The starting design is a nanobody, a single antibody domain of 118 residues, directed at the sulfurtransferase TusA from Alphaproteobacteria. Every structure described here is a model, and each gain, loss or lack of change is a computed estimate with no measurement behind it.

Target sequence: MKYAVENKEIILDTSGTECPIPVLKARKLSQNLKDGCIVKVIATDPLAEVDFKHYCEQSQYIYLDCKKEKEKFIIRYKFKKKSS

Starting nanobody: QVQLVESGGGLVQAGGSLRLSCAASRSDYSLDVMGWYRQAPGKQRELVADIYGASDTNYADSVKGRFTIARDNAKNTAYLQMNSLKPEDTAVYYCNAIRHSGRLEFLWGQGTQVTVSS

Structure prediction before any mutation:
Amino acid sequence: MKYAVENKEIILDTSGTECPIPVLKARKLSQNLKDGCIVKVIATDPLAEVDFKHYCEQSQYIYLDCKKEKEKFIIRYKFKKKSS
Amino acid sequence: QVQLVESGGGLVQAGGSLRLSCAASRSDYSLDVMGWYRQAPGKQRELVADIYGASDTNYADSVKGRFTIARDNAKNTAYLQMNSLKPEDTAVYYCNAIRHSGRLEFLWGQGTQVTVSS
Repeated sequence: MKYAVENKEIILDTSGTECPIPVLKARKLSQNLKDGCIVKVIATDPLAEVDFKHYCEQSQYIYLDCKKEKEKFIIRYKFKKKSS
Repeated sequence: QVQLVESGGGLVQAGGSLRLSCAASRSDYSLDVMGWYRQAPGKQRELVADIYGASDTNYADSVKGRFTIARDNAKNTAYLQMNSLKPEDTAVYYCNAIRHSGRLEFLWGQGTQVTVSS
């Protein structure tokens, strides 16, 4: 059986916005995502890490990590269309 | 404690209209976002519409032009006007809200059934 893996990261830039706007942008983006894709969120709001952890928990997405780069937060999570 | 209570669901023929309401159990604090998700049997719950503040609206492509979201911030109540209903709109509709009280809180209603017969 051949694996069809979409390793392309989808970039969502939320720089310059504050809660709840980064999560609203992510919810809108989700309407057009393929199952299993990785979303890379660029954020300047220091609450974004906590907000995206909660968002992933509520949406049953897989939170991956958060890194701080040049005064920005780079958050990654895996989108899931179906549970299980 | 804040609870979201949906009303207005039911059975309607294709081409008909329904208006859903979602009321927060308290009106003495703000909800930043109110909106609606729906879940049909065997499908994942999907965003239908949401509204941020008074007028910043977002709709799923499948409902654009047929559904309208609005809210009355004084009453912490959101409305979803559903026109030109199709059998494909059949689902349980869930009210959703986001409250910011130092961190994001996600609130969900219990759901209301909408059934569109052909």

Residues are numbered sequentially along each chain, without an antibody numbering scheme.

The nanobody lies against a mostly helical face of TusA, using its three variable loops (the CDRs) and part of its framework. Val33 in CDR1 and Tyr52 in CDR2 cover the target's Pro20 and Leu24. The target's Arg27 forms a salt bridge with the binder's Asp50 and hydrogen bonds with its Tyr37 and Asn96. From CDR3, Leu104 and Phe106 reach across the target's Val23, with Leu104 extending toward Cys19 and Phe106 toward His54, Tyr55 and Gln58.

Each candidate carries one or more swaps in the nanobody and is compared with the working design, the best one found up to that point.

## Candidate 1: Asn96Thr

With Asn96Thr in CDR3, the modelled interface deteriorates. Asn96 hydrogen bonds to the target's Arg27, whereas the threonine variant cannot be placed on the target with confidence. Threonine is also polar, but it branches close to the backbone and its hydroxyl has less reach than the asparagine amide, so it may fall short of the arginine. The swap is dropped.

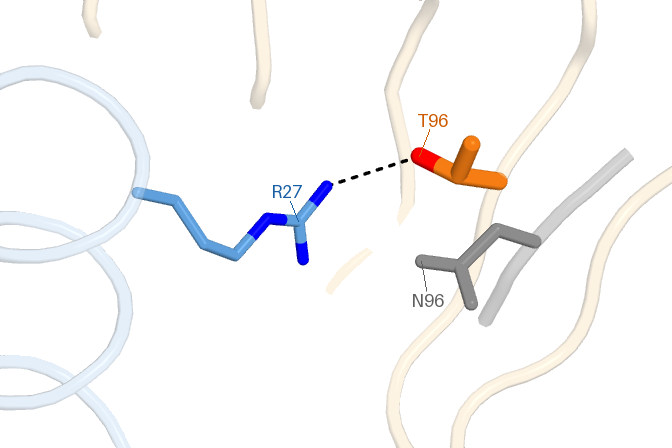
Asn96Thr beside the target's Arg27, with the old side chain in gray, the new one in orange and target residues in blue. Each close-up shows one of several predicted models, with close polar atoms joined by dashes; the discussion ignores those that don't recur across predictions.

## Candidate 2: Asp50Glu/Arg103Asn

The pair Asp50Glu/Arg103Asn also makes the modelled interface deteriorate. Before the swaps, Asp50 in CDR2 forms its salt bridge with the target's Arg27, and Arg103 in CDR3 only grazes the target's Val50 and His54. Afterwards there is no reliable model of the complex from which to read contacts. One swap lengthens an acid and the other removes a positive charge, but since they arrive together, neither can be blamed individually. The starting design stays in place.

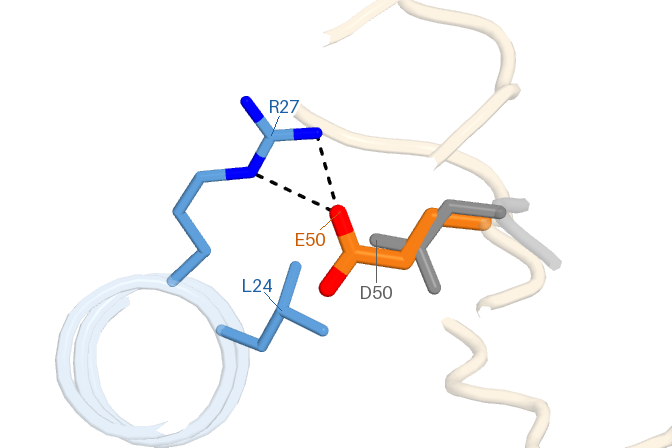
The Asp50Glu swap, with the target's Leu24 and Arg27.

## Candidate 3: Asn96Asp/Arg103Asn

When Asn96Asp/Arg103Asn is introduced, the modelled interface improves. Aspartate has nearly the shape of asparagine but carries a negative charge, and the hydrogen bond from position 96 to the target's Arg27 becomes a salt bridge. The shorter Asn103 settles against the target's His54, which the arginine had only brushed. Elsewhere, the binder's Leu47 comes to rest against the target's Gln31, while its Trp108 loses a hydrogen bond to the target's Gln58.

Giving Arg27 an acidic partner at the same reach is a plausible source of the gain, although neither swap is tested alone. Both are carried forward into the new working design.

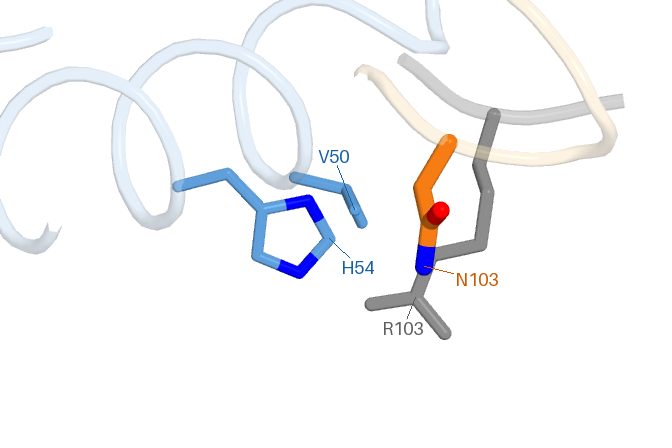
The Arg103Asn swap, with the target's Val50 and His54.

## Candidate 4: Ile98Val/Leu104Phe

Ile98Val/Leu104Phe, both in CDR3, causes the modelled interface to deteriorate sharply. In the working design, Ile98 makes only glancing contact with the target's Leu24 and Arg27, while Leu104 fits against its Cys19, Val23 and Asp51. The variant has no dependable placement. A rigid aromatic ring may be too bulky for the space that leucine fills, but the shortening at position 98 could contribute as well. Neither swap is kept.

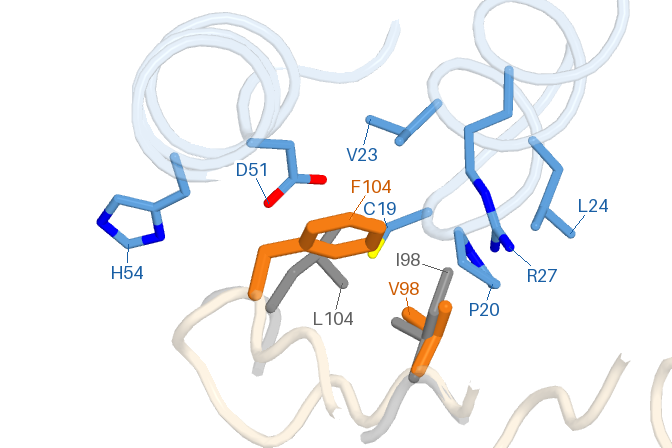
Ile98Val/Leu104Phe, with target residues including Cys19, Val23, Leu24, Arg27 and Asp51.

## Candidate 5: Asn58Trp

The modelled interface improves with Asn58Trp in CDR2. The asparagine touches the target's Lys28 and hydrogen bonds to it. Tryptophan gives up that bond but still lies against the lysine, and a broad ring is a good partner for the hydrocarbon stretch of a lysine side chain.

The surroundings change too. The binder's Asp50 now forms a salt bridge with Lys28 as well as Arg27, and an unfavorable approach between the binder's Lys64 and the target's Lys28 disappears, though Leu47 in the framework no longer rests against the target's Gln31. One reading is that the ring steers the lysine toward an opposite charge. Trp58 joins the working design.

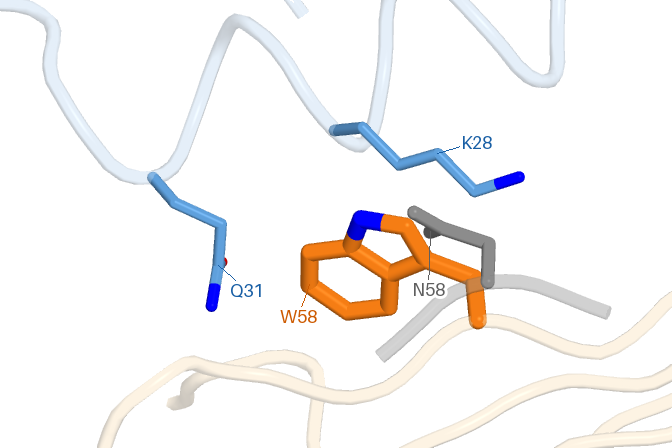
Asn58Trp, with the target's Lys28 and Gln31.

## Candidate 6: Asp50Glu

Made alone on the current working design, Asp50Glu improves the modelled interface. Glutamate keeps the salt bridges to the target's Arg27 and Lys28, and with its extra methylene group it also contacts the target's Leu24.

This same swap was part of candidate 2, which lost ground. The design now also contains Asp96 and Trp58, and Lys28 is already paired with position 50, so the longer acid may suit this arrangement better. The comparison does not show which difference matters, but it warns against judging a swap from a single context. Glu50 is carried forward.

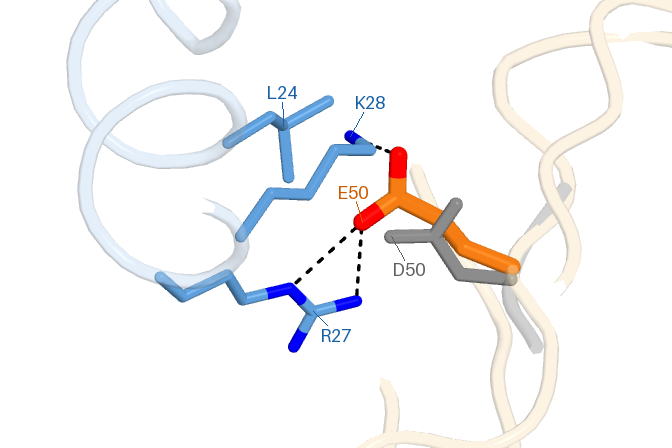
Asp50Glu, with the target's Leu24, Arg27 and Lys28.

## Candidate 7: His100Arg

His100Arg in CDR3 leaves the modelled interface essentially unchanged. Histidine lies against the target's Cys19, and arginine does the same, while the framework's Gln44 picks up a contact with the target's Lys82. The new positive charge forms no salt bridge here, so the arginine seems simply to take over the histidine's job. The working design keeps His100.

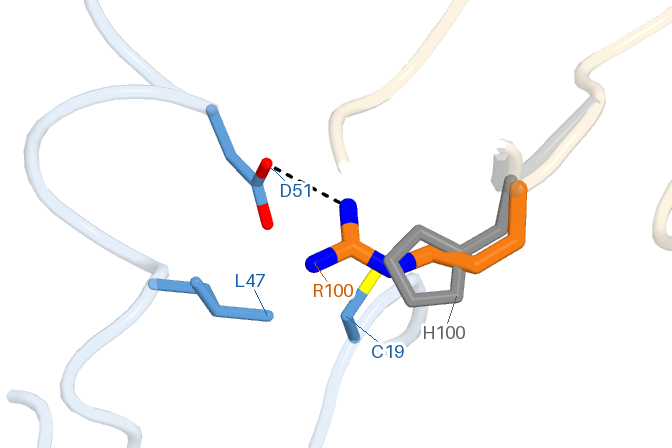
His100Arg, with the target's Cys19, Leu47 and Asp51.

## Candidate 8: Phe106Leu

After Phe106Leu in CDR3, the modelled interface deteriorates. The phenylalanine ring spans the target's Val23, His54, Tyr55 and Gln58. Leucine holds on to Tyr55 and Gln58, and its backbone gains a hydrogen bond to the latter, but it no longer reaches Val23 or His54. The binder's nearby Leu104 also loses touch with the target's Cys19.

Both side chains are hydrophobic, so the likely difference is size and shape: a flat ring covers more of this surface. Phe106 stays.

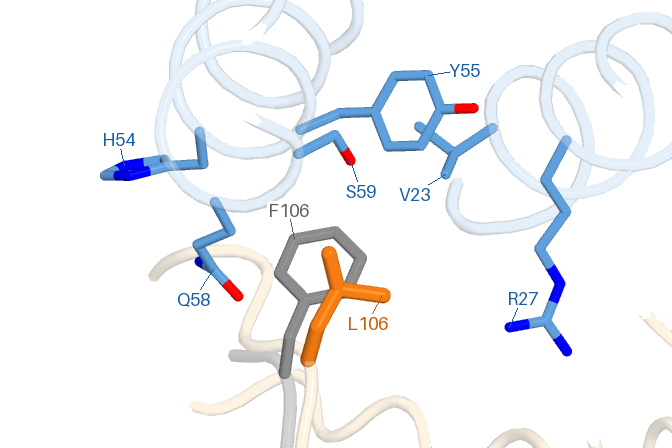
Phe106Leu, with target residues including Val23, His54, Tyr55 and Gln58.

## Candidate 9: Asp32Leu

Swapping Asp32Leu into CDR1 has no clear effect on the modelled interface. The aspartate has no lasting contact with the target, whereas leucine reaches the target's Pro20. A close approach between like charges, the binder's Arg45 and the target's Lys82, also goes away. Both changes look favorable, so the contacts do not explain the flat result. The swap is not adopted.

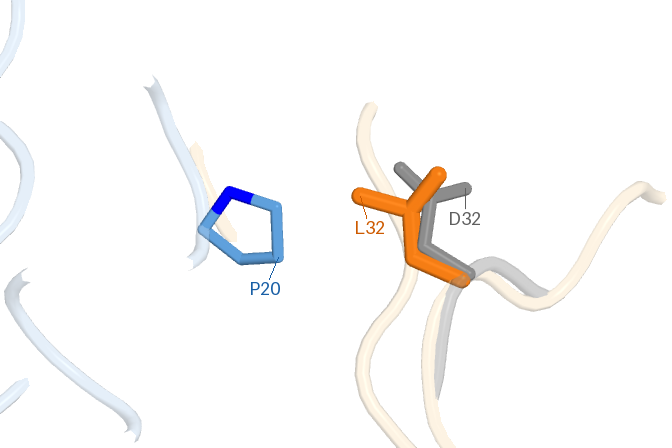
Asp32Leu, with the target's Pro20.

## Candidate 10: Ser101Ala

With Ser101Ala in CDR3, the modelled interface holds steady. Neither serine nor alanine makes a persistent contact with the target, so removing the hydroxyl presumably costs nothing and offers nothing. The working design is left as it is.

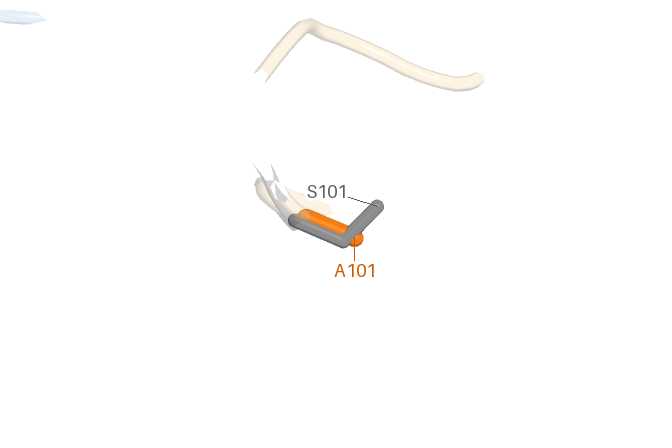
Ser101Ala, with no target residue near enough to be drawn.

## Candidate 11: Asp32Leu/His100Arg

Combining Asp32Leu/His100Arg leaves the modelled interface about where it was. Leu32 again meets the target's Pro20, where the aspartate had no regular partner. This time Arg100 trades the histidine's contact with the target's Cys19 for a salt bridge to the target's Asp51.

That bridge was absent in candidate 7, which suggests that the flexible arginine has more than one way to lie. An ion pair must also make up for the water its charges shed, so it need not bring a net gain. The pair is set aside.

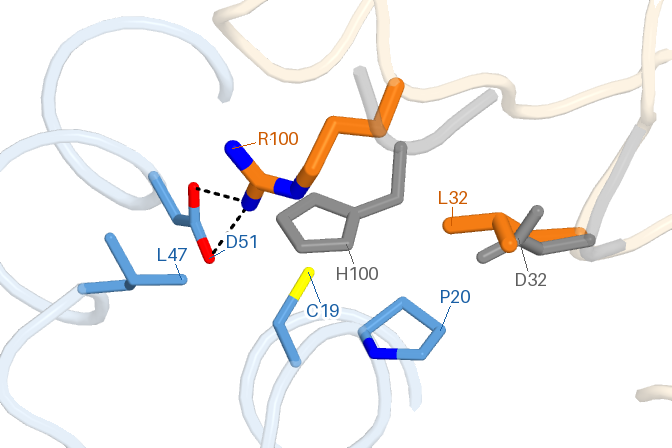
Asp32Leu/His100Arg, with the target's Cys19, Pro20, Leu47 and Asp51.

## Candidate 12: Ser30His

Ser30His in CDR1 makes no appreciable difference to the modelled interface. Serine does not engage the target, and the larger histidine does not either. The position appears to lie outside the contact area, and Ser30 is retained.

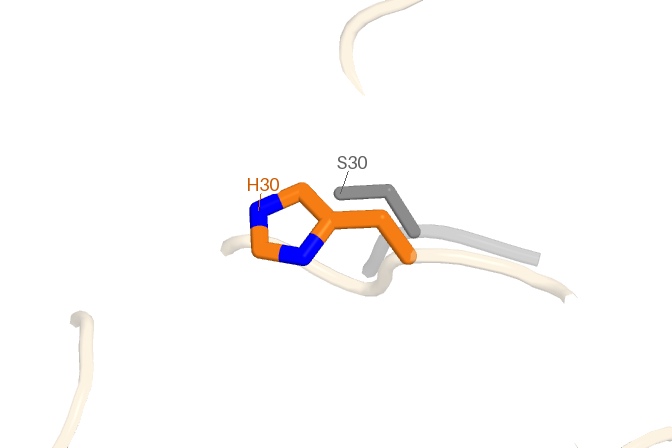
Ser30His, with no target residue close enough to appear.

## Candidate 13: Leu104Arg

Under Leu104Arg, the modelled interface deteriorates severely. In the working design, this CDR3 leucine nestles among the target's Cys19, Pro20, Val23 and Asp51, and its backbone hydrogen bonds to the target's His54. With arginine, the nanobody finds no convincing position.

The nearby Asp51 might seem to invite a positive charge, but the other side chains around the leucine are largely nonpolar. A long, charged residue is probably difficult to accommodate among them. Leu104 remains.

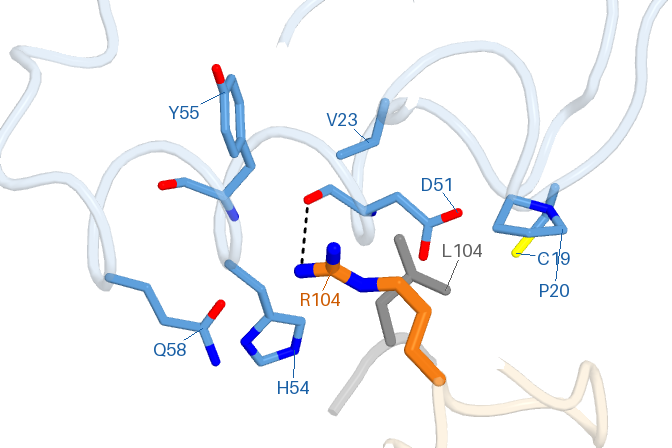
Leu104Arg, with target residues including Cys19, Pro20, Val23, Asp51 and His54.

## Candidate 14: Glu50Tyr

Glu50Tyr in CDR2 brings a large deterioration of the modelled interface. Tyrosine still touches the target's Leu24 and Lys28, but it cannot form the glutamate's salt bridges to Arg27 and Lys28. Some contacts appear elsewhere, between the binder's Leu47 and the target's Gln31 and between the binder's Ile98 and the target's Arg27, yet they do not compensate.

Since both aspartate and glutamate pair with these basic residues, the lost negative charge is the likeliest cause, perhaps compounded by the bulk of the ring. The working design keeps Glu50.

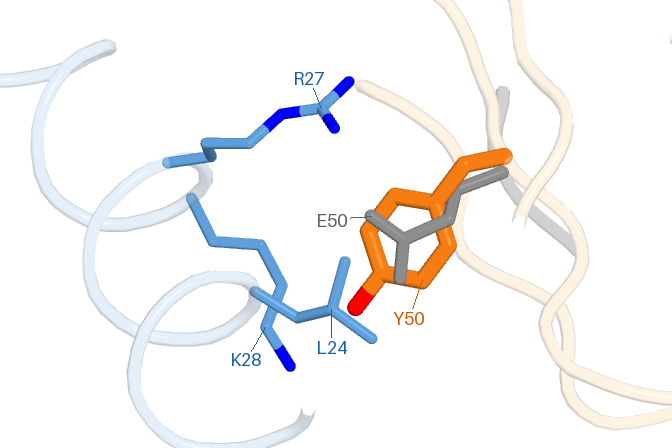
Glu50Tyr, with the target's Leu24, Arg27 and Lys28.

## Candidate 15: His100Arg/Ser101Ala

For the neighboring CDR3 swaps His100Arg/Ser101Ala, the modelled interface is much the same as before. Arginine replaces histidine against the target's Cys19, and position 101 stays clear of the target with either side chain. Each swap was neutral alone, and together they reveal no hidden benefit. Neither is carried forward.

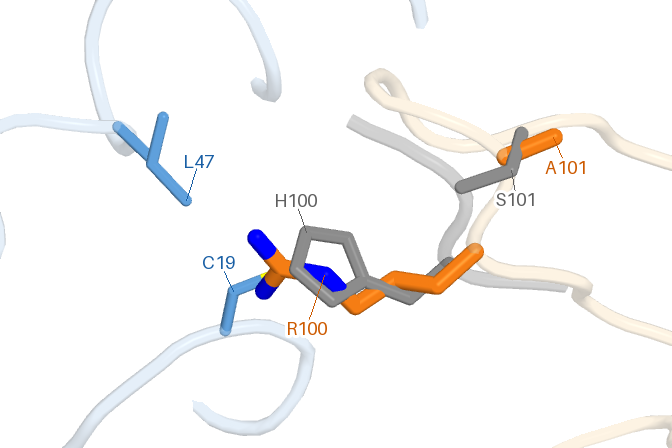
His100Arg/Ser101Ala, with the target's Cys19 and Leu47.

## Candidate 16: Leu104Pro

With Leu104Pro, the modelled interface deteriorates drastically. Leucine offers a side chain to the target's Cys19, Pro20, Val23 and Asp51 and a backbone hydrogen bond to its His54, while the proline variant yields no trustworthy complex. Proline has less reach, lacks a backbone NH and restricts the shape of the loop, and any of these could matter. Taken with the arginine variant and, less directly, the phenylalanine one, this suggests that the site needs a close fit as well as nonpolar character. The swap is discarded.

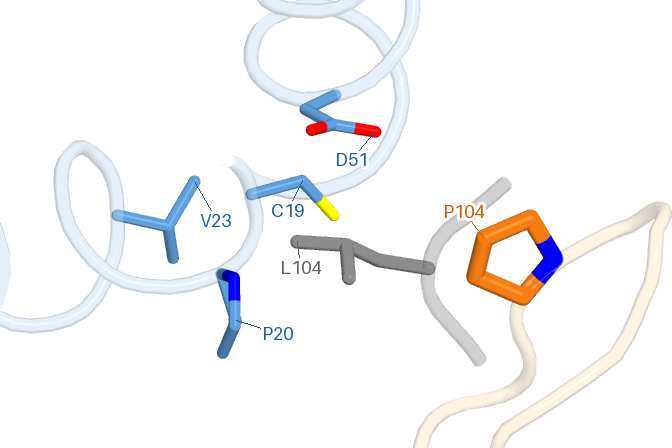
Leu104Pro laid onto the working design's pose, with the target's Cys19, Pro20, Val23 and Asp51.

## The resulting design

The best design overall is candidate 6, which differs from the start by Asp50Glu/Asn58Trp/Asn96Asp/Arg103Asn. Its modelled interface is greatly improved over the starting one, although the prediction is only moderately confident and real binding is untested.

Final nanobody: QVQLVESGGGLVQAGGSLRLSCAASRSDYSLDVMGWYRQAPGKQRELVAEIYGASDTWYADSVKGRFTIARDNAKNTAYLQMNSLKPEDTAVYYCDAIRHSGNLEFLWGQGTQVTVSS

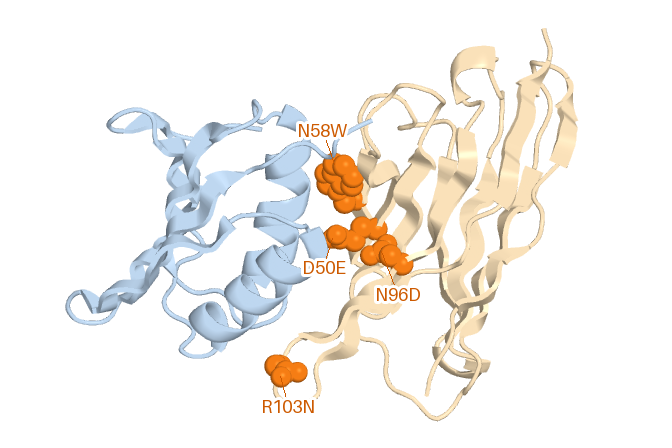
The whole final complex, with the target in pale blue, the binder in pale orange and the side chains that differ from the start as orange spheres.

## What this target wants

The predictions favor acids facing the target's Arg27 and Lys28. The binder's Glu50 pairs with both and touches the target's Leu24, Asp96 pairs with Arg27, and Trp58 lays an aromatic ring against Lys28. Asp96 entered together with Asn103, which rests on the target's His54, so those swaps share the credit.

Around the target's Val23, the predictions favor well-fitted hydrophobic side chains: leucine at binder position 104 and the larger phenylalanine at 106. The binder's Val33 and Tyr52 also cover the target's Leu24, but they were never varied. The swaps tried at binder positions 30, 32, 100 and 101 make little difference, even when they add a contact.

The changes to avoid, by these predictions, are tyrosine in place of the acid at 50, threonine at 96, shrinking Phe106 to leucine, and disturbing Leu104 with arginine, proline or the Ile98Val/Leu104Phe pair.